Q: The target is the anti-sigma factor antagonist from Amycolatopsis: MAEEAFAVRHRVTGDAVVVTASGGVDLCSAPALISEMDQARRAAVPPQPVIVDLSHVDFLGSAGLSLLVEAEQRCAEAGTPLRLVASSRVVLRALEAADLRQVFTVSETLECALSEG

The starting minibinder is: SNEELNAEDAAIEAVLQPELARLLAILVGYDPRLLELMGEIREAEEEGEEEEAARVKAQYEAVFEPYSVYLRQFIAVQHGIVGAQRRMARRR

Backbone model:
Amino acid sequence: MAEEAFAVRHRVTGDAVVVTASGGVDLCSAPALISEMDQARRAAVPPQPVIVDLSHVDFLGSAGLSLLVEAEQRCAEAGTPLRLVASSRVVLRALEAADLRQVFTVSETLECALSEG
Amino acid sequence: SNEELNAEDAAIEAVLQPELARLLAILVGYDPRLLELMGEIREAEEEGEEEEAARVKAQYEAVFEPYSVYLRQFIAVQHGIVGAQRRMARRR
Repeated sequence: MAEEAFAVRHRVTGDAVVVTASGGVDLCSAPALISEMDQARRAAVPPQPVIVDLSHVDFLGSAGLSLLVEAEQRCAEAGTPLRLVASSRVVLRALEAADLRQVFTVSETLECALSEG
Repeated sequence: SNEELNAEDAAIEAVLQPELARLLAILVGYDPRLLELMGEIREAEEEGEEEEAARVKAQYEAVFEPYSVYLRQFIAVQHGIVGAQRRMARRR
């Protein structure tokens, strides 16, 4: 069993900017996610959403949850609403434990997140 | 007045910033242990070791419970800080 390195990228689609992350979001990896989400927010043209796809994230620690809270507020201010794709027990449990489930628009798949608008 | 409201929000932030730092230090201390236990559960399950998997899951839950309490406190403090910062920014 090999440990997966954290990876993050964004891409601009016709209707959204999609940030895709994989691996663990912890104190060490959070700066890369912050930087990528900031780039994505600036690339989005209001009212395009910024979609953060956490489907391949296998740990979402406190640093990750904190940055998601800040990103949601920044995206709302920019007119580019934030949406999350989260289907794993690990990510959903982290959101529920932090009492954040109702703060975010959460979809099980990227396809659902794209159709929310 | 806006001057009084901004002074109040600056004071809120000044009180909450040390608390945020303290809670973050506690929470990041949990990260390695939670990751270790998640890996041990996965390994036991892959090897079909049901009793070991159940034992490690119980350990994970014992660690996760206090972690979740600190996590909720941390997020609440963060919301307080961000709220104060947003109010001050709107007044400028």

A: Every structure and binding effect described here is a computational prediction, not a measurement.

Q: The first step changes binder leucine 34 to aspartate and leucine 71 to phenylalanine. What happens?

A: Leu34 grazes target Phe59, while Leu71 rests against target Ser62, Leu65, Ala97 and Ala98. The pair is computed to be strongly unfavorable, and the start remains the parent, the design each step builds on. No reliable pose emerges. Added charge or added bulk could be responsible.

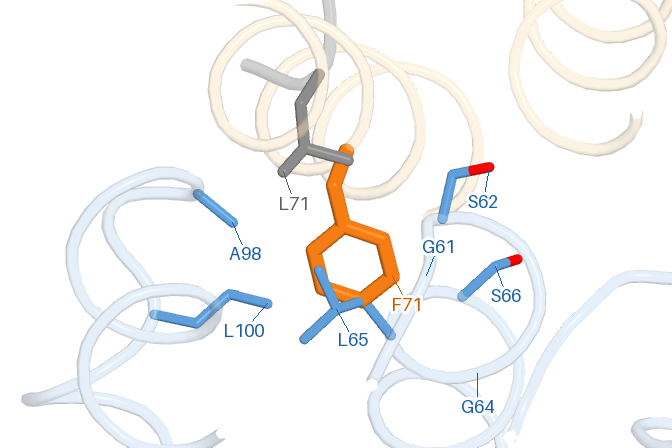
Leucine 71 to phenylalanine is overlaid on the parent's pose, with the old side chain gray, the new one orange and target residues, including Ser62, Leu65 and Ala98, blue. Throughout, dashed lines are the polar contacts of just the one model drawn; the description keeps to bonds found in a majority of the models.

Q: And leucine 27 to arginine with arginine 42 to glutamate?

A: Binder Leu27 touches target Ser62; Arg42 has no steady partner. Predicted binding is reduced, so both are dropped. The pose is uncertain, and neither replacement can be blamed alone.

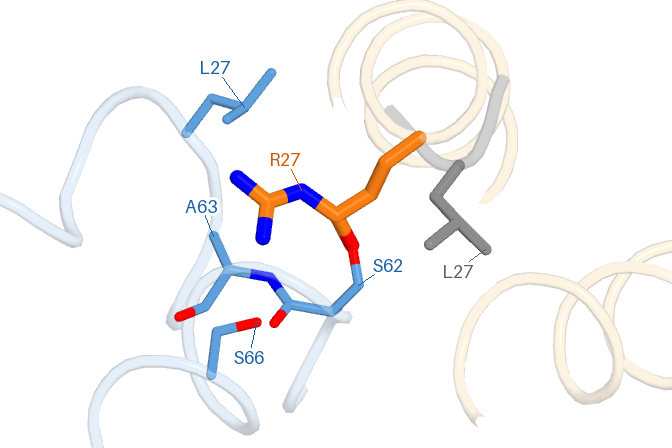
Binder leucine 27 to arginine appears with target Leu27, Ser62, Ala63 and Ser66.

Q: What about tyrosine 60 to glutamine?

A: Tyr60 only brushes target Arg93. The replacement is predicted to be severely damaging and is discarded. There is no dependable pose, and so slight a contact explains little; perhaps the ring supports the binder's fold.

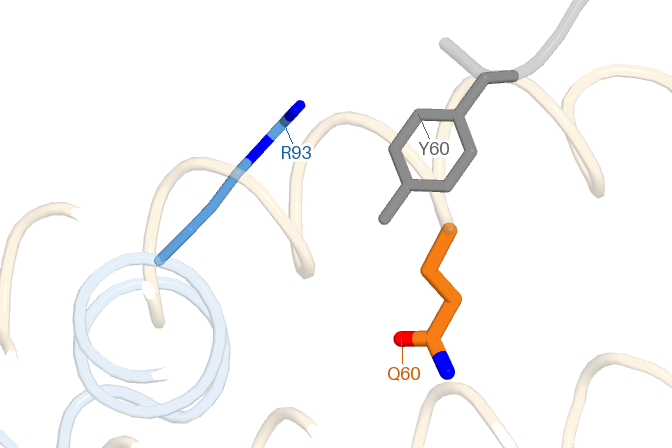
Tyrosine 60 to glutamine is overlaid on the parent's pose beside target Arg93.

Q: Leucine 71 to isoleucine with arginine 72 to tryptophan?

A: Leu71 sits against the target's Leu65 patch; Arg72 hydrogen-bonds to the backbone of target Ala97 and touches Ala98 and Asp99. This step is computed to be unfavorable, and the parent stays. With placement uncertain, altered packing and a lost bond are only possible causes.

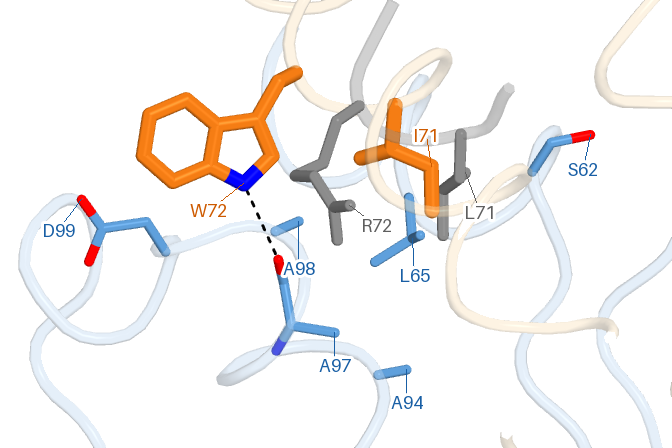
Leucine 71 to isoleucine and arginine 72 to tryptophan appear with target Leu65, Ala97, Ala98 and Asp99.

Q: How does leucine 34 to alanine fare?

A: Leu34 has just its glancing contact with target Phe59. Predicted binding is greatly reduced, so leucine stays. No convincing pose forms, suggesting that its bulk braces the binder's own structure.

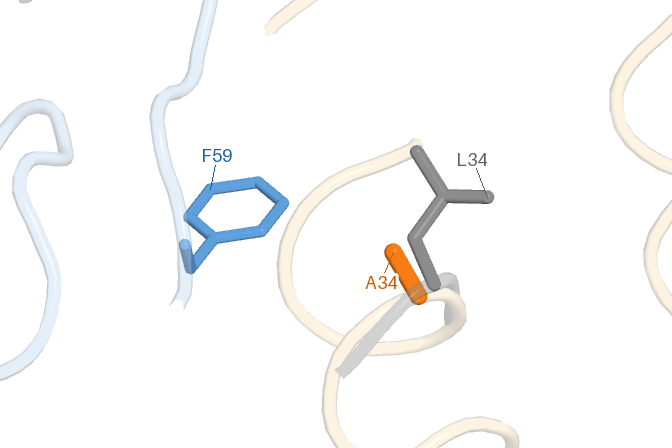
Leucine 34 to alanine is overlaid on the parent's pose near target Phe59.

Q: And aspartate 31 to leucine?

A: Asp31 lies against target Phe59. Leucine is predicted to be damaging and is not kept. The pose is unresolved, but this position may prefer a polar group despite its aromatic neighbor.

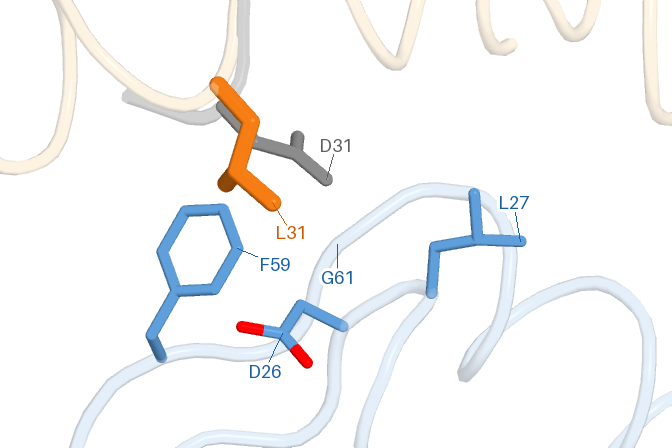
Aspartate 31 to leucine is overlaid on the parent's pose by target Asp26, Leu27, Phe59 and Gly61.

Q: What does histidine 79 to methionine do?

A: His79, on the second helix, touches target Val69. The replacement is computed to be strongly favorable and enters the parent. Met79 reaches target Val103, while binder Phe74 loses contact with target Ser62. A flexible, nonpolar chain may suit these valines, though that hardly explains so large a gain.

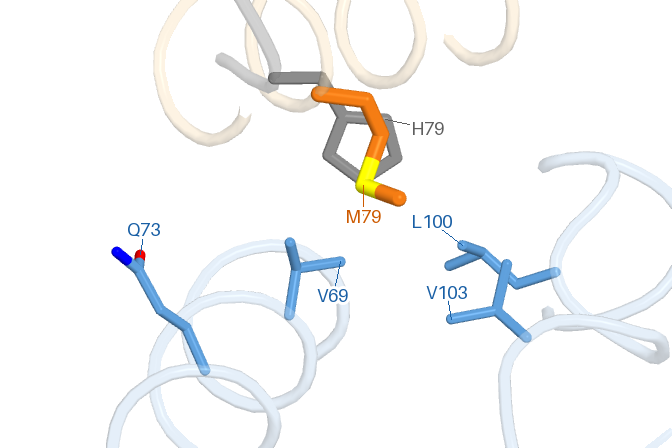
Histidine 79 to methionine appears with target Val69, Gln73, Leu100 and Val103.

Q: Leucine 35 to tyrosine?

A: Leu35 leans on target Phe59. Predicted binding is reduced, and leucine is retained. Tyrosine keeps that contact and adds target Gly24, but its larger, polar-tipped ring may fit less comfortably.

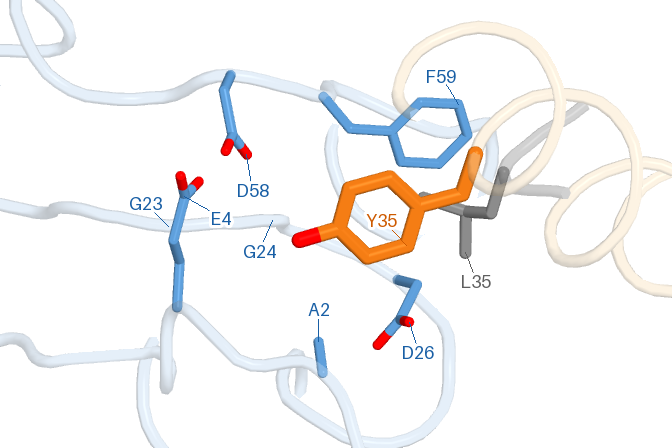
Leucine 35 to tyrosine is shown with target Gly24, Asp26, Asp58 and Phe59.

Q: What of aspartate 31 to valine plus leucine 35 to phenylalanine?

A: Both original residues contact target Phe59. The combination is predicted to be severely damaging and is set aside. It gives no trustworthy pose. Each replacement resembles an earlier unfavorable one, so both may contribute.

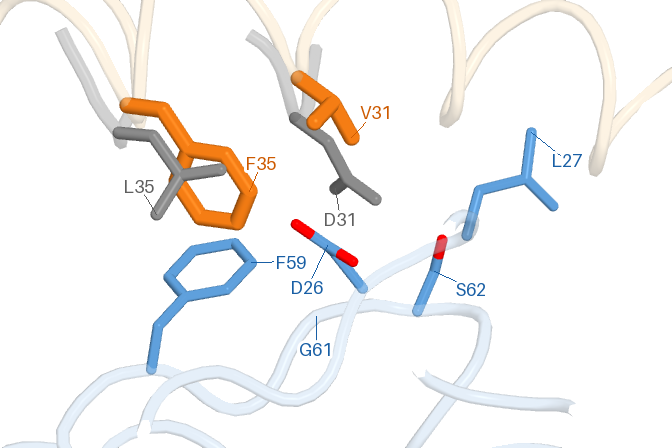
Aspartate 31 to valine and leucine 35 to phenylalanine are overlaid on the parent's pose near target Phe59, Gly61 and Ser62.

Q: And leucine 20 to histidine?

A: Leu20, on the first helix, makes no lasting target contact. Histidine is predicted to be advantageous and is carried forward. It has no steady partner either, so contacts leave the gain unexplained.

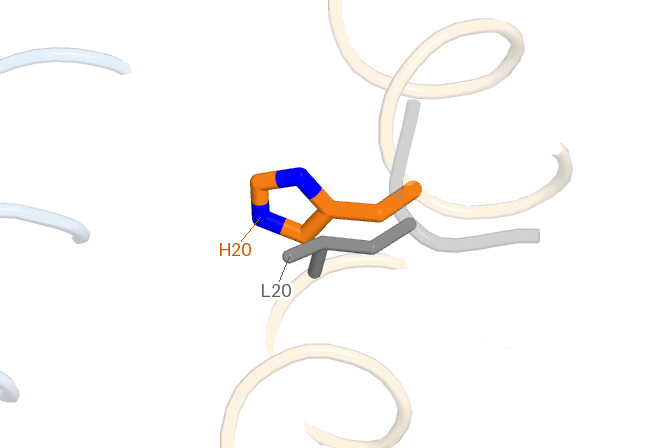
Leucine 20 to histidine is shown with no target residue close enough to draw.

Q: How about aspartate 31 to glutamate?

A: Asp31 still touches target Phe59. Predicted binding is improved, and Glu31 joins the parent. It keeps Phe59, adds target Gly61 and hydrogen-bonds to both backbone and side chain of target Ser62. The extra methylene probably brings the carboxylate within reach of bonds that leucine and valine side chains cannot make.

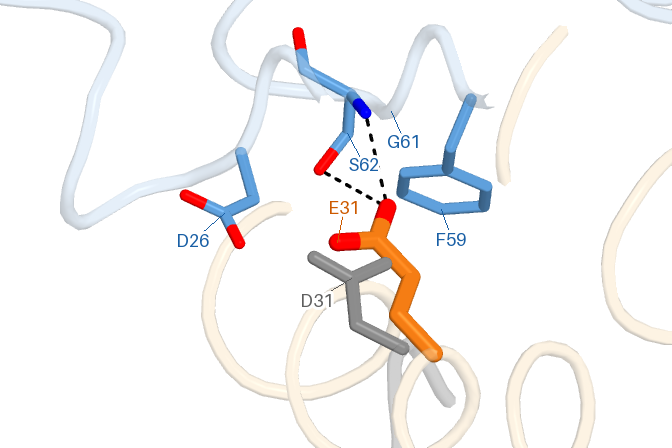
Aspartate 31 to glutamate appears with target Asp26, Phe59, Gly61 and Ser62.

Q: Glutamate 8 to isoleucine?

A: Glu8 has no regular contact with the target. Predicted binding is essentially unchanged, and the parent stands. Isoleucine finds no partner either, presumably lying outside the interface.

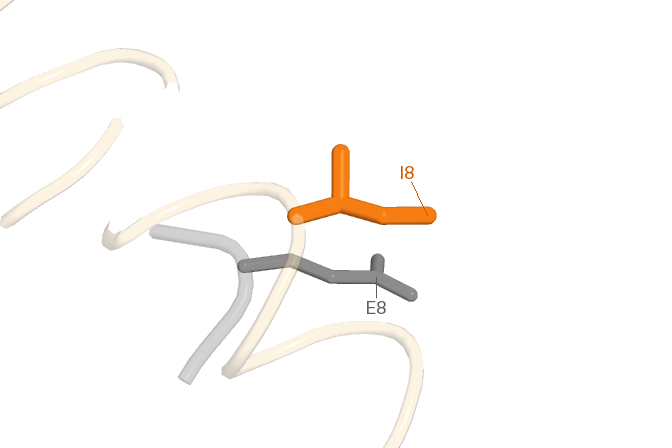
Glutamate 8 to isoleucine is shown without any nearby target residue.

Q: What happens on changing methionine 79 to histidine again?

A: In this parent, Met79 touches target Val69 and Val103. The reversal is computed to be about neutral, and methionine stays. Histidine keeps only Val69, so methionine's earlier advantage may depend on the surrounding sequence, which now includes binder His20 and Glu31.

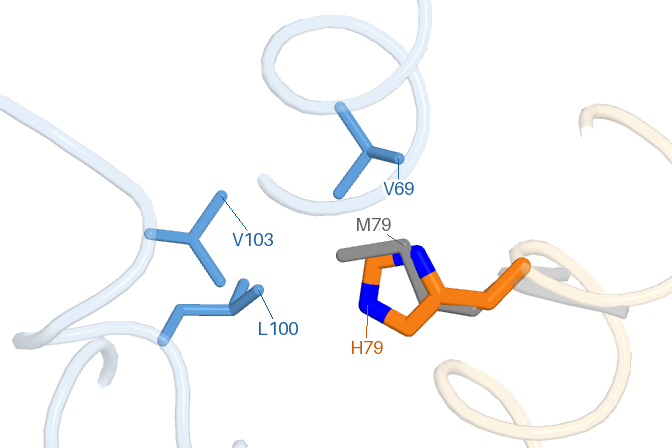
Methionine 79 to histidine appears with target Val69, Leu100 and Val103.

Q: And glutamine 78 to lysine?

A: Gln78 touches target Ser66 and Val69, hydrogen-bonding to the serine's backbone and side chain. Lysine is predicted to be tolerated, without gain, and is not adopted. It keeps the packing but trades those bonds for a salt bridge with target Glu70, while binder His20 bonds to Ser66. The exchanges may cancel out.

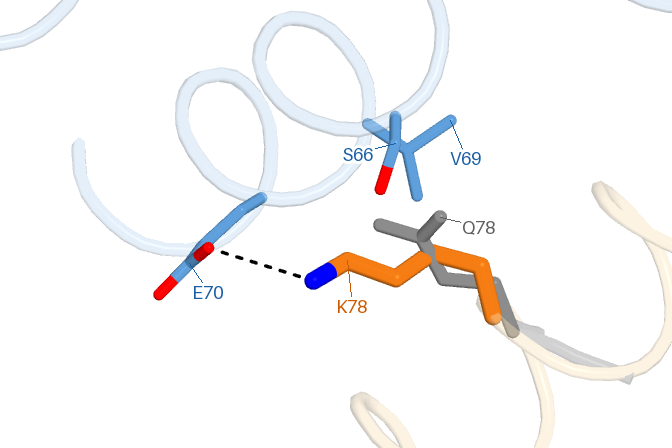
Glutamine 78 to lysine is shown with target Ser66, Val69 and Glu70.

Q: What about tyrosine 70 to leucine together with glutamine 78 to lysine?

A: Binder Tyr70 has no steady target contact, and Gln78 holds target Ser66 and Val69. Together the replacements are computed to be favorable, and both enter the parent. The Glu70 salt bridge and His20 bond reappear, and binder Leu24 now meets target Ser62 and Ala63. Leu70 finds no target partner, but since lysine alone is neutral, it may help indirectly by letting the helices settle differently.

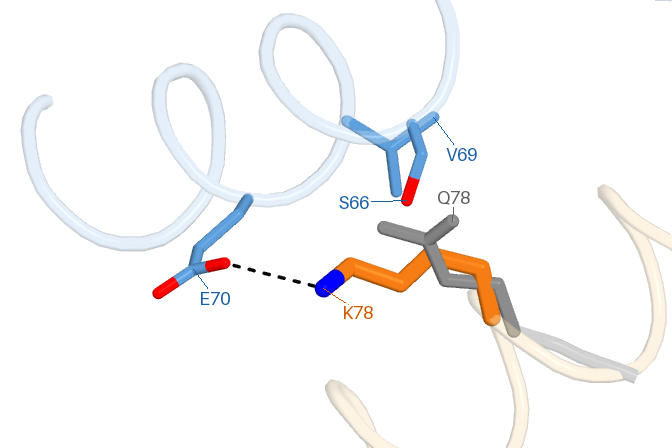
Glutamine 78 to lysine, from this paired step, appears with target Ser66, Val69 and Glu70.

Q: Leucine 71 to asparagine?

A: Leu71 contacts target Ser62, Leu65, Ala97 and Ala98. Predicted binding is about the same, so leucine remains. Binder Asn71 and Tyr67 both hydrogen-bond to Ser62, while binder Glu31 loses a bond to it and Ile75 loses target Val69. New polar contacts plausibly offset the losses.

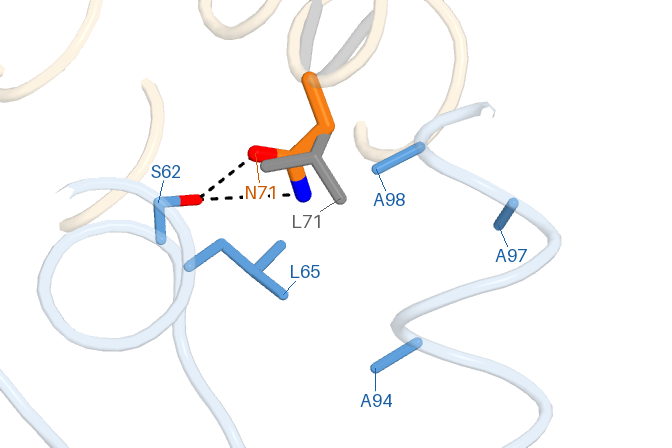
Leucine 71 to asparagine is shown with target Ser62, Leu65, Ala97 and Ala98.

Q: How does arginine 86 to asparagine fare?

A: Arg86 currently rests against target Gln73. The step is computed to be roughly neutral and is not kept. Asparagine retains the contact and adds a hydrogen bond to Gln73, perhaps worth little where water competes.

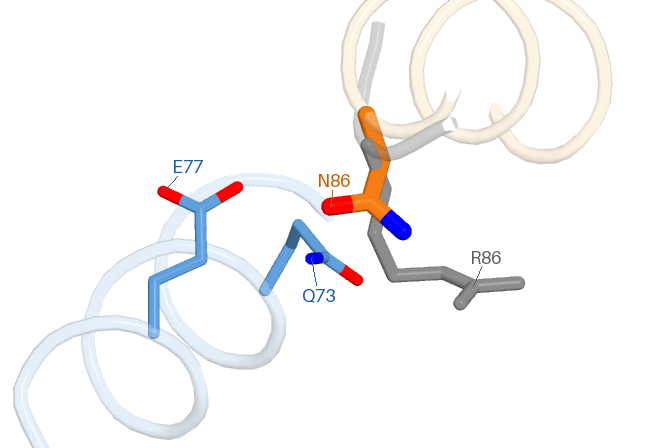
Arginine 86 to asparagine appears with target Gln73 and Glu77.

Q: And glutamate 46 to aspartate?

A: Glu46 skims target Met1. Predicted binding is effectively unchanged, as is the parent. The shorter side chain loses that touch, and binder Ile75 gains target Ala98; both shifts seem minor.

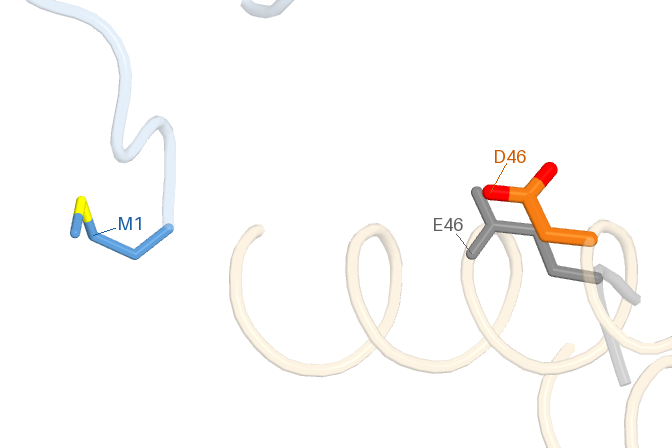
Glutamate 46 to aspartate is shown beside target Met1.

Q: Methionine 79 to phenylalanine?

A: Met79 here touches target Val69. Phenylalanine is predicted to be tolerated but no better, so methionine stays. The ring reaches target Val69, Leu100 and Val103, suggesting that extra nonpolar contact here adds little.

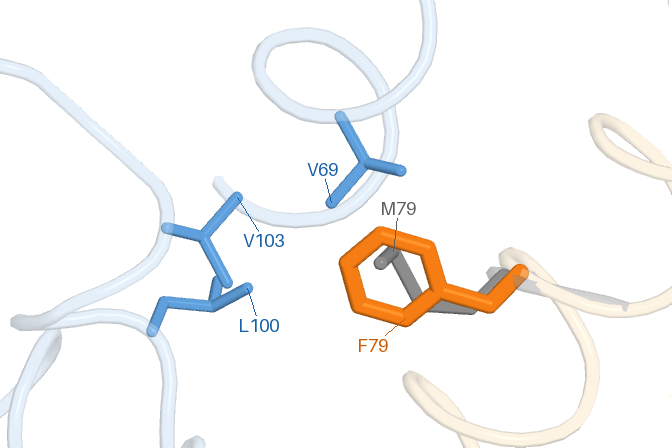
Methionine 79 to phenylalanine appears with target Val69, Leu100 and Val103.

Q: Which design comes out best?

A: It carries leucine 20 to histidine, aspartate 31 to glutamate, tyrosine 70 to leucine, glutamine 78 to lysine and histidine 79 to methionine. Predicted binding is greatly improved over the start, with a confidently modelled interface. Its sequence is: SNEELNAEDAAIEAVLQPEHARLLAILVGYEPRLLELMGEIREAEEEGEEEEAARVKAQYEAVFEPYSVLLRQFIAVKMGIVGAQRRMARRR

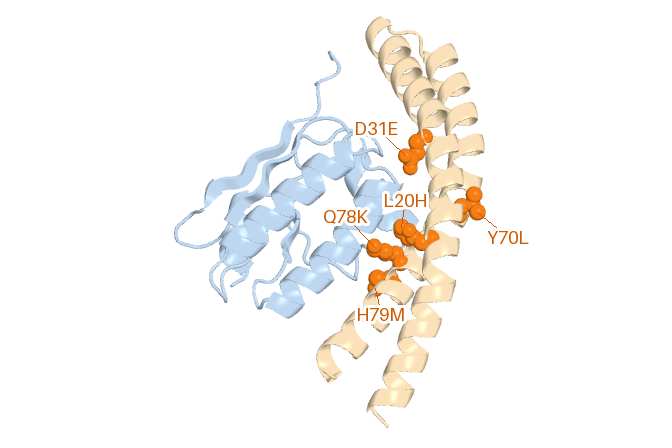
The final complex shows the target pale blue, the binder pale orange and side chains differing from the start as orange spheres.

Q: What does this target want from a binder?

A: The predictions favor nonpolar packing combined with well-placed polar groups. Binder Leu35 and Met38 cover target Phe59, while binder Phe64, Leu71 and Ile75 cover the patch around target Leu65, Ala97 and Leu100. Binder Glu61 pairs with target Arg93.

At binder position 31 they favor glutamate, long enough to bond to target Ser62. They also favor histidine at 20, and lysine at 78 facing target Glu70 when leucine occupies binder position 70. Methionine suits 79, though histidine and phenylalanine match it in later parents, and 71 tolerates asparagine.

They argue against shrinking binder Leu34 or changing tyrosine 60 to glutamine, although both residues scarcely meet the target, and against leucine at 31 or tyrosine at 35. The unfavorable paired replacements, including those at 27, 42, 71 and 72, warrant caution, but their individual effects remain unresolved.